User: Here is the target, bacterial cyclic pyranopterin monophosphate synthase: MSELTHVRADGSAHMVDVTGKNETSRTAVAEGFVKMRGDVVKQLFSAGLPKGDALPVARIAGIMGAKKTPDIIPLCHPLPLGKITVDFFELTDGVRIEASVKTRGVTGVEMEALTAVSTAALTVYDMIKAVDKMAVIDGIRVLSKTGGKSGDWSVQ

And here is the starting design, a 64-residue minibinder: DDDYDKVYILDVIEFDGGKMYLLSVRLEKEGLTRLHFIFSYDKEDILEDIERYKNKYKNVIILI

The two are predicted to dock like this:
């Protein structure tokens, strides 16, 4: 009788712990920034860069980054990813990148969201470096996660 | 932030024999641009998002 060994002598059980390990729908959101001169930002959003249209390329890099996270981050396990979004927000002195990743699994997807932002940011940098070699990638962080055992949270 | 002046549904790209979908959206507010890209294995996710934008914003331009 292997399935009854978790019942304690006082009749209490760790049913929440056992049942809490089911797969759930989970979402994580991350952000990051690429800082650059304002004239370069305008080129970025108008497709005026020497290497061509950077943001469509960077969106694919972000999507691929999310999907390839277990290949990049050594202790991350493969997860079945669902919907992935990538946003580029025009700022006066840069671009804010936001990524959202959804899964149905037993662990969260914050690393997938962080990797998506990171690879998109690297791609933006690569596409603009010829016109602004002083560009800076910074501010990469998790903004929120939902659907996990620990509950939802966000930085604000 | 849900107050954009203009929303453009730019394209929907279908990959790998109809197994993967990418929706591209441009949103504008006060002279600044947001580019929003949605990837899904489920076409219904894409269609639902398009309908949501059409219902939420007054100035939606569909380029596809």
């Amino acid at each position: 009788m292997s399935e009854l060994t978790h019942v304690r002598a006082d009749g209490s059980a760790h049913m929440v712990d056992v049942t809490g390990k089911n797969e759930t729908s989970r979402t994580a959101v991350a952000e990051g920034f690429v800082k650059m001169r304002g004239d370069v930002v305008k080129q970025l959003f108008s497709a005026g860069l020497p290497k061509g249209d950077a943001l469509p390329v960077a969106r694919i890099a972000g999507i691929m980054g999310a999907k390839k996270t277990p290949d990049i981050i050594p202790l991350c396990h493969p997860l079945p990813l669902g919907k992935i979004t990538v946003d580029f927000f025009e700022l006066t002195d840069g671009v804010r990148i936001e990524a959202s990743v959804k899964t149905r699994g037993v662990t969260g997807v914050e690393m997938e969201a962080l990797t998506a932002v990171s690879t998109a940011a690297l791609t933006v940098y690569d596409m603009i470096k010829a016109v602004d070699k002083m560009a800076v990638i910074d501010g990469i962080r998790v903004l929120s996660k939902t659907g996990g055992k620990s509950g939802d949270w966000s930085v604000q | 932030d849900d107050d954009y002046d203009k929303v453009y549904i730019l394209d929907v790209i279908e990959f790998d024999g109809g197994k993967m979908y990418l929706l591209s959206v441009r949103l504008e507010k006060e002279g600044l641009t947001r580019l929003h890209f949605i990837f899904s294995y489920d076409k219904e996710d894409i269609l639902e998002d398009i309908e949501r934008y059409k219902n939420k914003y007054k100035n939606v331009i569909i380029l596809i």

Where do they meet?

Expert: The binder's third strand pairs with the target strand running from Gly82 to Glu90. Its side chains also reach target helices bearing Phe45, Leu55, Arg59 and Ile63, with Lys67 nearby. All structures and effects on binding described here are computed predictions, not laboratory measurements.

User: The start is our working design. On its third strand, Phe37 rests against target Arg59 and Phe88, and Phe39 against Ile63 and Ile84. Its helical Asp49 pairs with target Lys83. How do Phe37Leu, Phe39Tyr and Asp49Lys alter recognition?

Expert: Predicted recognition worsens sharply, and no reliable complex emerges. Losing a ring and placing lysine near target Lys83 may both contribute.

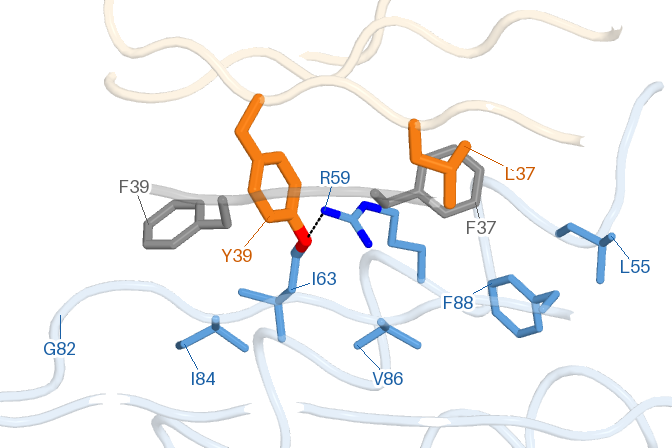
Phe37Leu and Phe39Tyr near target Arg59, Ile63 and Phe88, with old side chains gray, new ones orange and target residues blue. Throughout, dashed lines are the polar contacts of just the one model drawn; a bond that most other predictions lack is treated as absent in the text.

User: Binder Leu22, on the second strand, touches target Arg59, while binder Arg34 pairs with target Asp87. What do Leu22Asp, Arg34Met and Phe37Ile do to binding?

Expert: They greatly weaken predicted binding. Asp22 gains a salt bridge to target Arg59, but those to Asp87 and Lys83 disappear, along with some packing. The losses probably outweigh the gain.

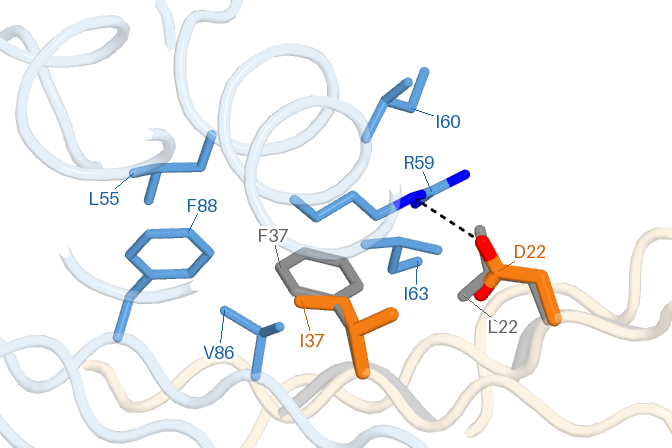
Phe37Ile and Leu22Asp near target Arg59 and Phe88.

User: Returning to residues facing target Asp87, Ile63 and Lys83, do Arg34Lys, Phe39Asp and Asp49Lys improve complementarity?

Expert: No, modelled binding is far worse, with no dependable placement. One plausible cost is putting aspartate's charge against the target's isoleucines.

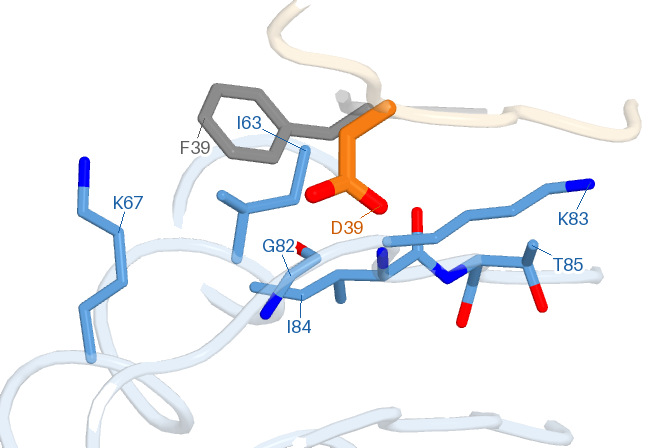
Phe39Asp overlaid on the working design's pose, near target Ile63 and Ile84.

User: Binder Ile38 lies against target Lys83 and Thr85. Is binding lost with Ile38Lys plus Phe37Leu next door?

Expert: Yes, predicted binding declines steeply, leaving the arrangement uncertain. Repulsion from target Lys83 could compound the loss of the ring.

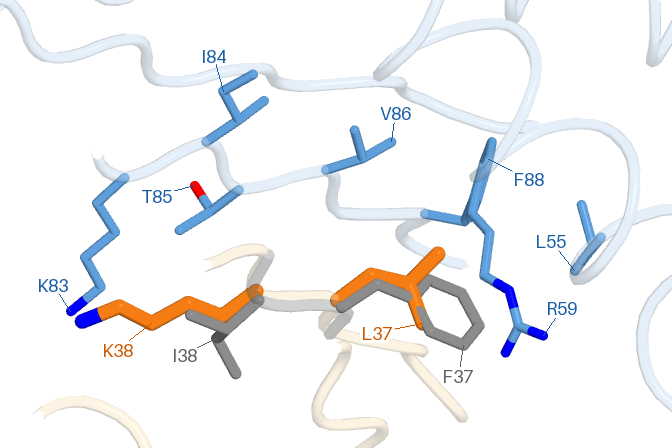
Phe37Leu and Ile38Lys overlaid on the working design's pose, near target Arg59, Lys83 and Thr85.

User: Tyr41, in a binder loop, hydrogen-bonds to target Lys67. What do Arg34Met, Phe37His and Tyr41Phe do to affinity?

Expert: They lower predicted affinity considerably. His37 adds a hydrogen bond to the backbone of target Val86, but the links to Asp87 and Lys67 lose their polar partners, which may cost more.

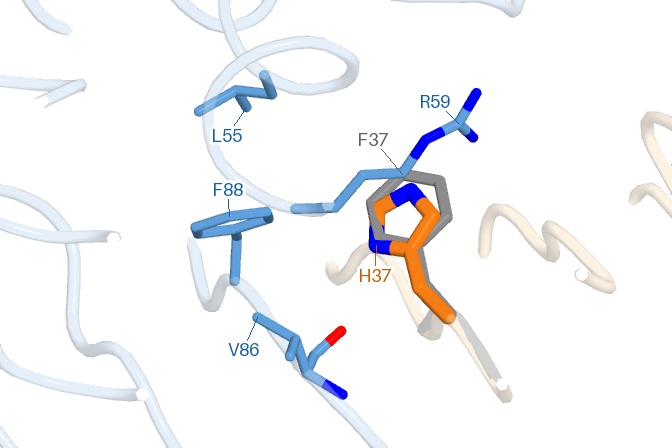
Phe37His near target Arg59, Val86 and Phe88.

User: On the binder's second strand, Ser24 hydrogen-bonds to target Arg59, and Arg26 grazes target Phe45. What would you expect from Ser24Arg, Arg26Leu and Phe39Lys?

Expert: Probably much weaker binding, as no convincing complex is predicted. The new positive charges may be unwelcome near target Arg59 and Lys67.

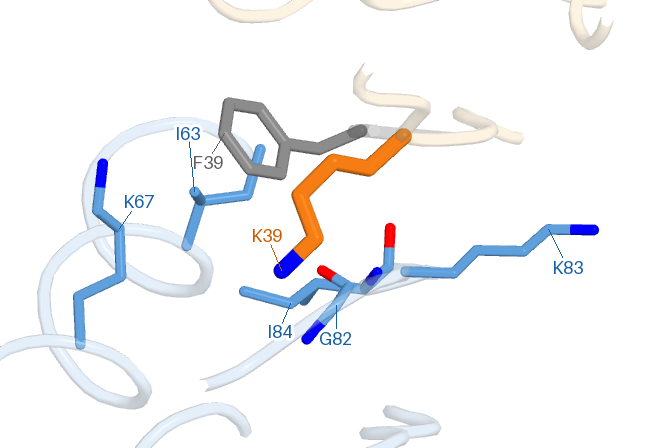
Phe39Lys overlaid on the working design's pose, near target Ile63 and Lys67.

User: How do Arg34Gly, Phe37Gln and Phe39Trp, at positions contacting target Asp87, Phe88 and Ile63, alter recognition?

Expert: Computed recognition is much poorer, and the contacts are uncertain. Glycine may loosen the pairing strand, while replacing both phenylalanines could spoil its fit.

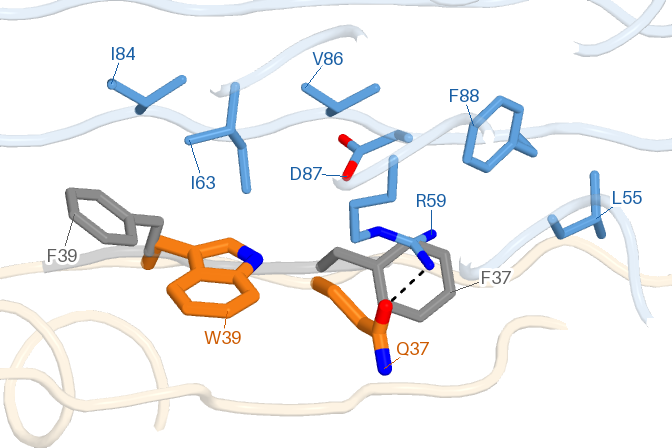
Phe37Gln and Phe39Trp near target Arg59, Ile63 and Phe88.

User: Binder Leu35 nestles among target Phe45, Leu55 and Phe88, and binder loop residue Tyr4 brushes target Phe89. What do Tyr4Phe, Leu35Trp and Tyr41Leu do to binding?

Expert: They weaken it greatly in the prediction. Trp35 keeps the same neighbours, Phe4 makes no lasting contact, and Leu41 bonds to the backbone of target Gly82 instead of to Lys67. Tryptophan may be too bulky, but the contacts give no clear explanation.

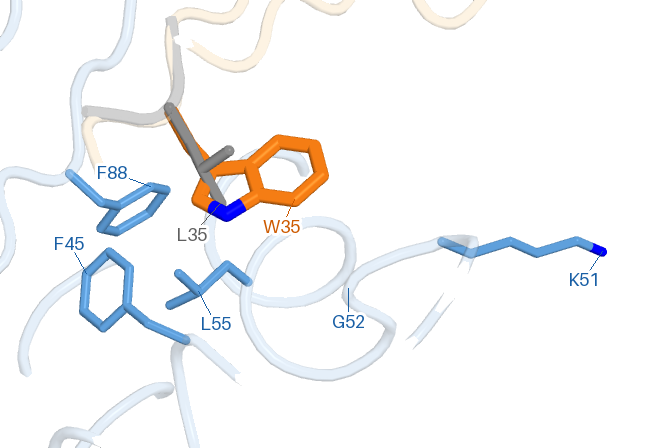
Leu35Trp near target Phe45, Leu55 and Phe88.

User: Binder Leu32, early in the third strand, leans on target Glu90. Do Leu22Lys, Leu32Met and Phe39Tyr improve complementarity?

Expert: No, predicted binding worsens markedly. Met32 still touches target Glu90 and Tyr39 bonds to target Arg59, but binder Ser24 and Tyr41 lose their original hydrogen bonds. Lys22 sits close to that arginine, suggesting repulsion.

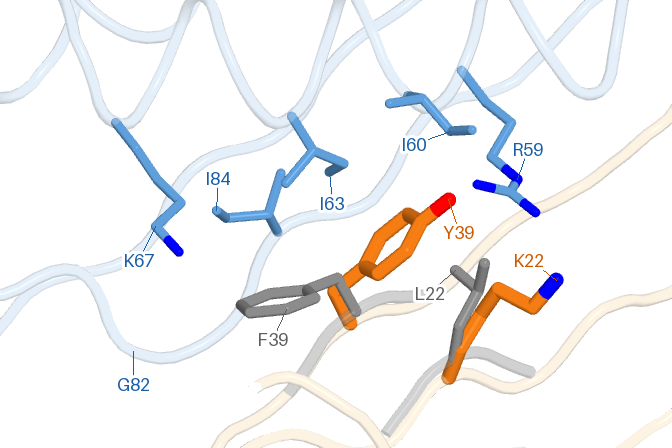
Phe39Tyr and Leu22Lys near target Arg59, Ile63 and Lys67.

User: Ile13, on the binder's first strand, only skims target Arg59. Is binding lost with Tyr4His, Ile13Phe and Leu32Ile?

Expert: Yes, modelled binding falls substantially. Phe13 settles against target Arg59, but Ile32 hardly reaches target Glu90 and His4 has no stable partner. These small shifts do not readily explain such a drop.

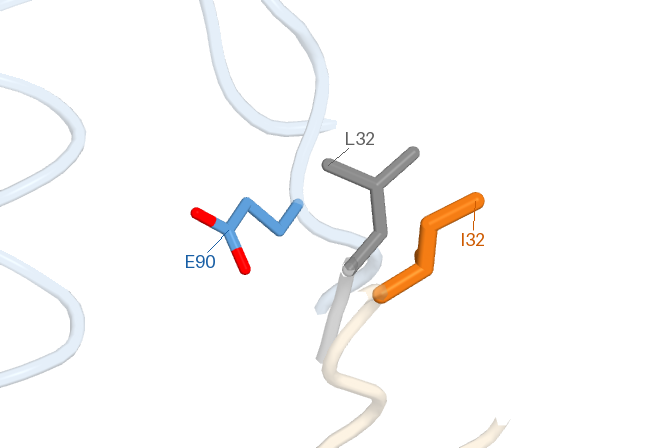
Leu32Ile beside target Glu90.

User: Binder Thr33 touches target Phe45 and hydrogen-bonds to Glu90. What do Thr33Lys and Asp49Leu do to affinity?

Expert: Expected affinity drops sharply, with no trustworthy pose. Losing threonine, which suits strands, may matter, as may losing the acid opposite target Lys83.

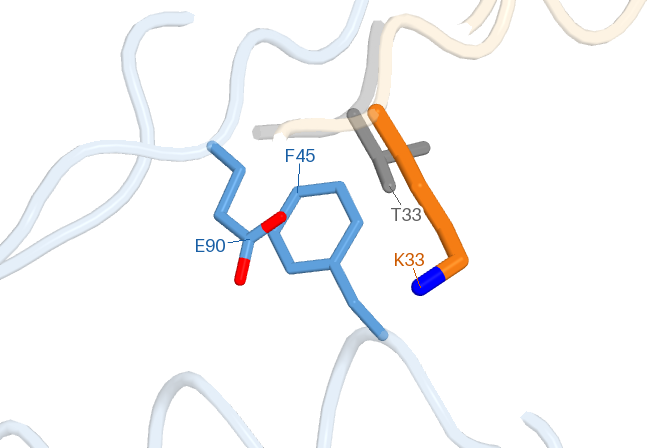
Thr33Lys near target Phe45 and Glu90.

User: Binder Leu22 still touches target Arg59, and Leu35 the target's Phe45, Leu55 and Phe88. What would you expect Leu22Ile and Leu35Met to do?

Expert: Probably strengthen binding, according to the prediction. Ile22 reaches target Ile63 as well as Arg59, and Met35 keeps its hydrophobic neighbours. Binder Phe37 now meets target Leu55, and the backbone of binder Gly31 bonds to target Lys42. Snugger packing seems likely, though neither substitution can be credited alone. Both enter the working design.

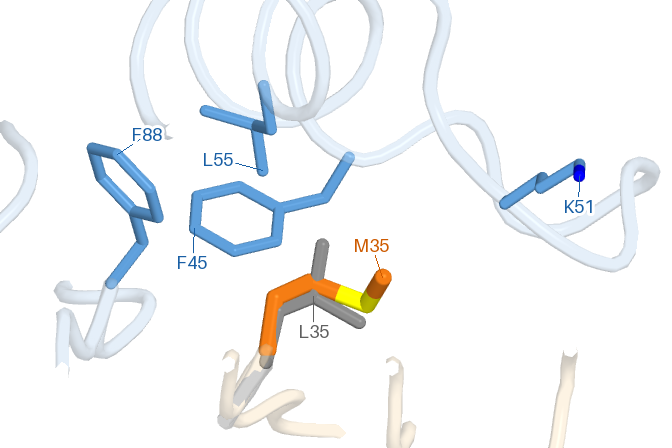
Leu35Met near target Phe45, Leu55 and Phe88.

User: In that design, second-strand Met20 grazes target Lys67, while loop residue Asp16 has no regular partner. How do Asp16Asn, Met20Glu and Phe37Tyr alter recognition?

Expert: Predicted recognition improves, and all three join the working design. Target Lys67 forms a salt bridge with Glu20 and touches binder Phe39, giving up its bond to Tyr41. Tyr37 preserves the ring's contacts, and Asn16 stays off the interface. The new charge pair is a plausible contributor, but its effect is not isolated.

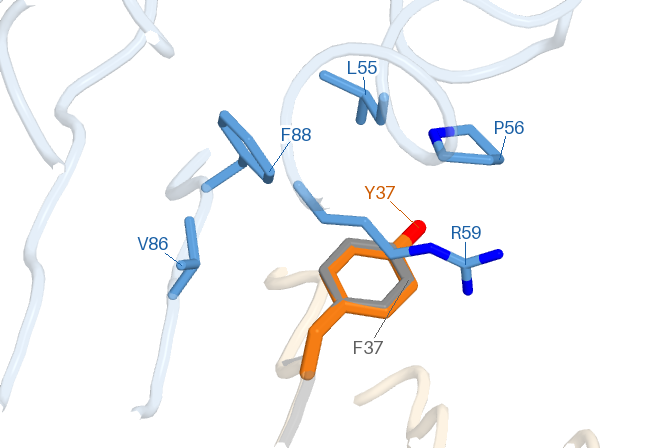
Phe37Tyr near target Leu55, Arg59 and Phe88.

User: Next to Met35 in its hydrophobic patch, binder His36 touches target Thr85 and hydrogen-bonds to Asp87. What do Met35Tyr and His36Tyr do to binding?

Expert: They severely weaken predicted binding, and the binder cannot be placed with confidence. Two larger side chains may crowd the interface, or Tyr35 may bury an unpaired hydroxyl.

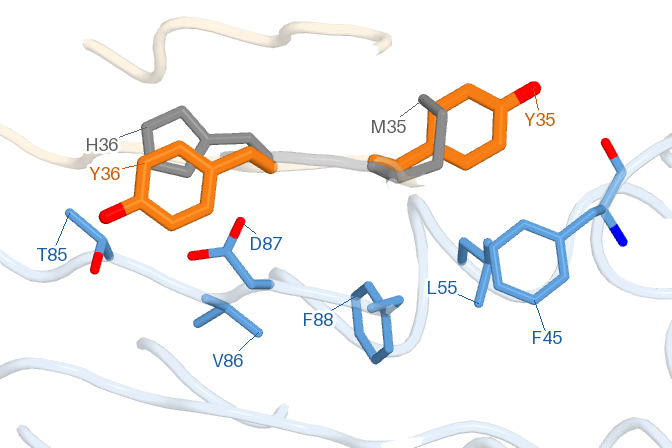
Met35Tyr and His36Tyr overlaid on the working design's pose, near target Phe45, Asp87 and Phe88.

User: Binder Leu27, on the second strand, has no consistent target contact. Do Leu27Met, His36Lys and Asp49Glu improve complementarity?

Expert: No, computed binding is essentially unchanged, so the working design stays. Lys36 touches target Thr85 and Asp87 without the hydrogen bond, Glu49 keeps the bridge to target Lys83, and Met27 remains uninvolved. Similar contacts probably explain the tie.

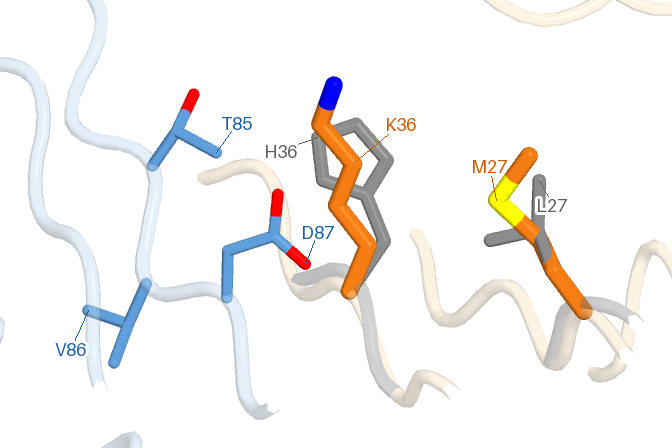
His36Lys and Leu27Met, shown with target Thr85 and Asp87.

User: Is binding lost with Met35Phe and Ile38Leu, which replace residues resting on target Phe45 and Lys83, respectively?

Expert: No, it is predicted to hold about steady, and neither is adopted. Phe35 contacts target Phe45 and Leu55 but no longer packs against Phe88, while Leu38 keeps its neighbours. Binder Asp49 loses its bridge as binder Asp45 meets target Lys83, so that bridge may be dispensable.

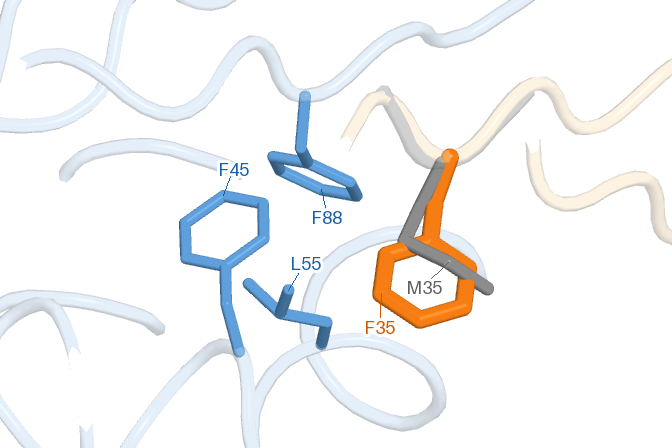
Met35Phe near target Phe45, Leu55 and Phe88.

User: Binder Glu20 pairs with target Lys67, and Ser24 with target Arg59. What do Glu20Asp and Ser24Ile do to affinity?

Expert: They lower predicted affinity greatly, leaving no credible pose. Aspartate may be too short to reach, and isoleucine cannot supply serine's hydrogen bond.

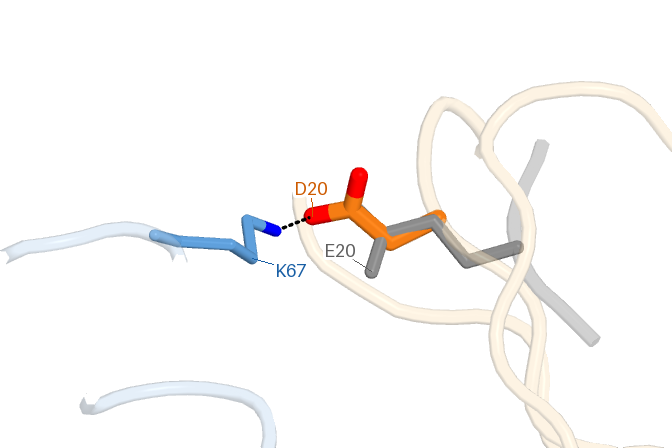
Glu20Asp near target Lys67.

User: Which design comes out best overall?

Expert: The predictions favor the one carrying Asp16Asn, Met20Glu, Leu22Ile, Leu35Met and Phe37Tyr: DDDYDKVYILDVIEFNGGKEYILSVRLEKEGLTRMHYIFSYDKEDILEDIERYKNKYKNVIILI

Its interface is modelled confidently, although binder Arg52 lies near the like charge of target Lys83.

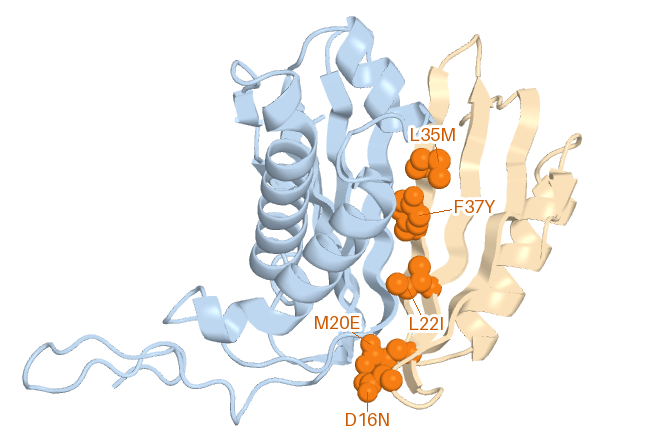
The final complex, with the target pale blue, the binder pale orange and side chains that differ from the start as orange spheres.

User: What does this target want from a binder?

Expert: The predictions favor a strand whose positions 33, 35, 37 and 39 pair with the backbone of target Glu90, Phe88, Val86 and Ile84. The preferred side chains are threonine at 33, a hydrophobic one such as methionine or phenylalanine at 35, tyrosine or phenylalanine at 37, and phenylalanine at 39. Between them, Arg34 complements target Asp87, position 36 accepts histidine or lysine, and 38 accepts isoleucine or leucine.

Around that strand, they favor Glu20 facing target Lys67, Ile22 against target Arg59 and Ile63, Ser24 bonded to that arginine, and an acid at 49 near target Lys83.

They disfavor designs with charges at 22 or 39, lysine at 38 or 49, bulk at 24, tryptophan or tyrosine at 35 or 39, or no six-membered ring at 37. Because every design changes several residues together, each preference remains an inference.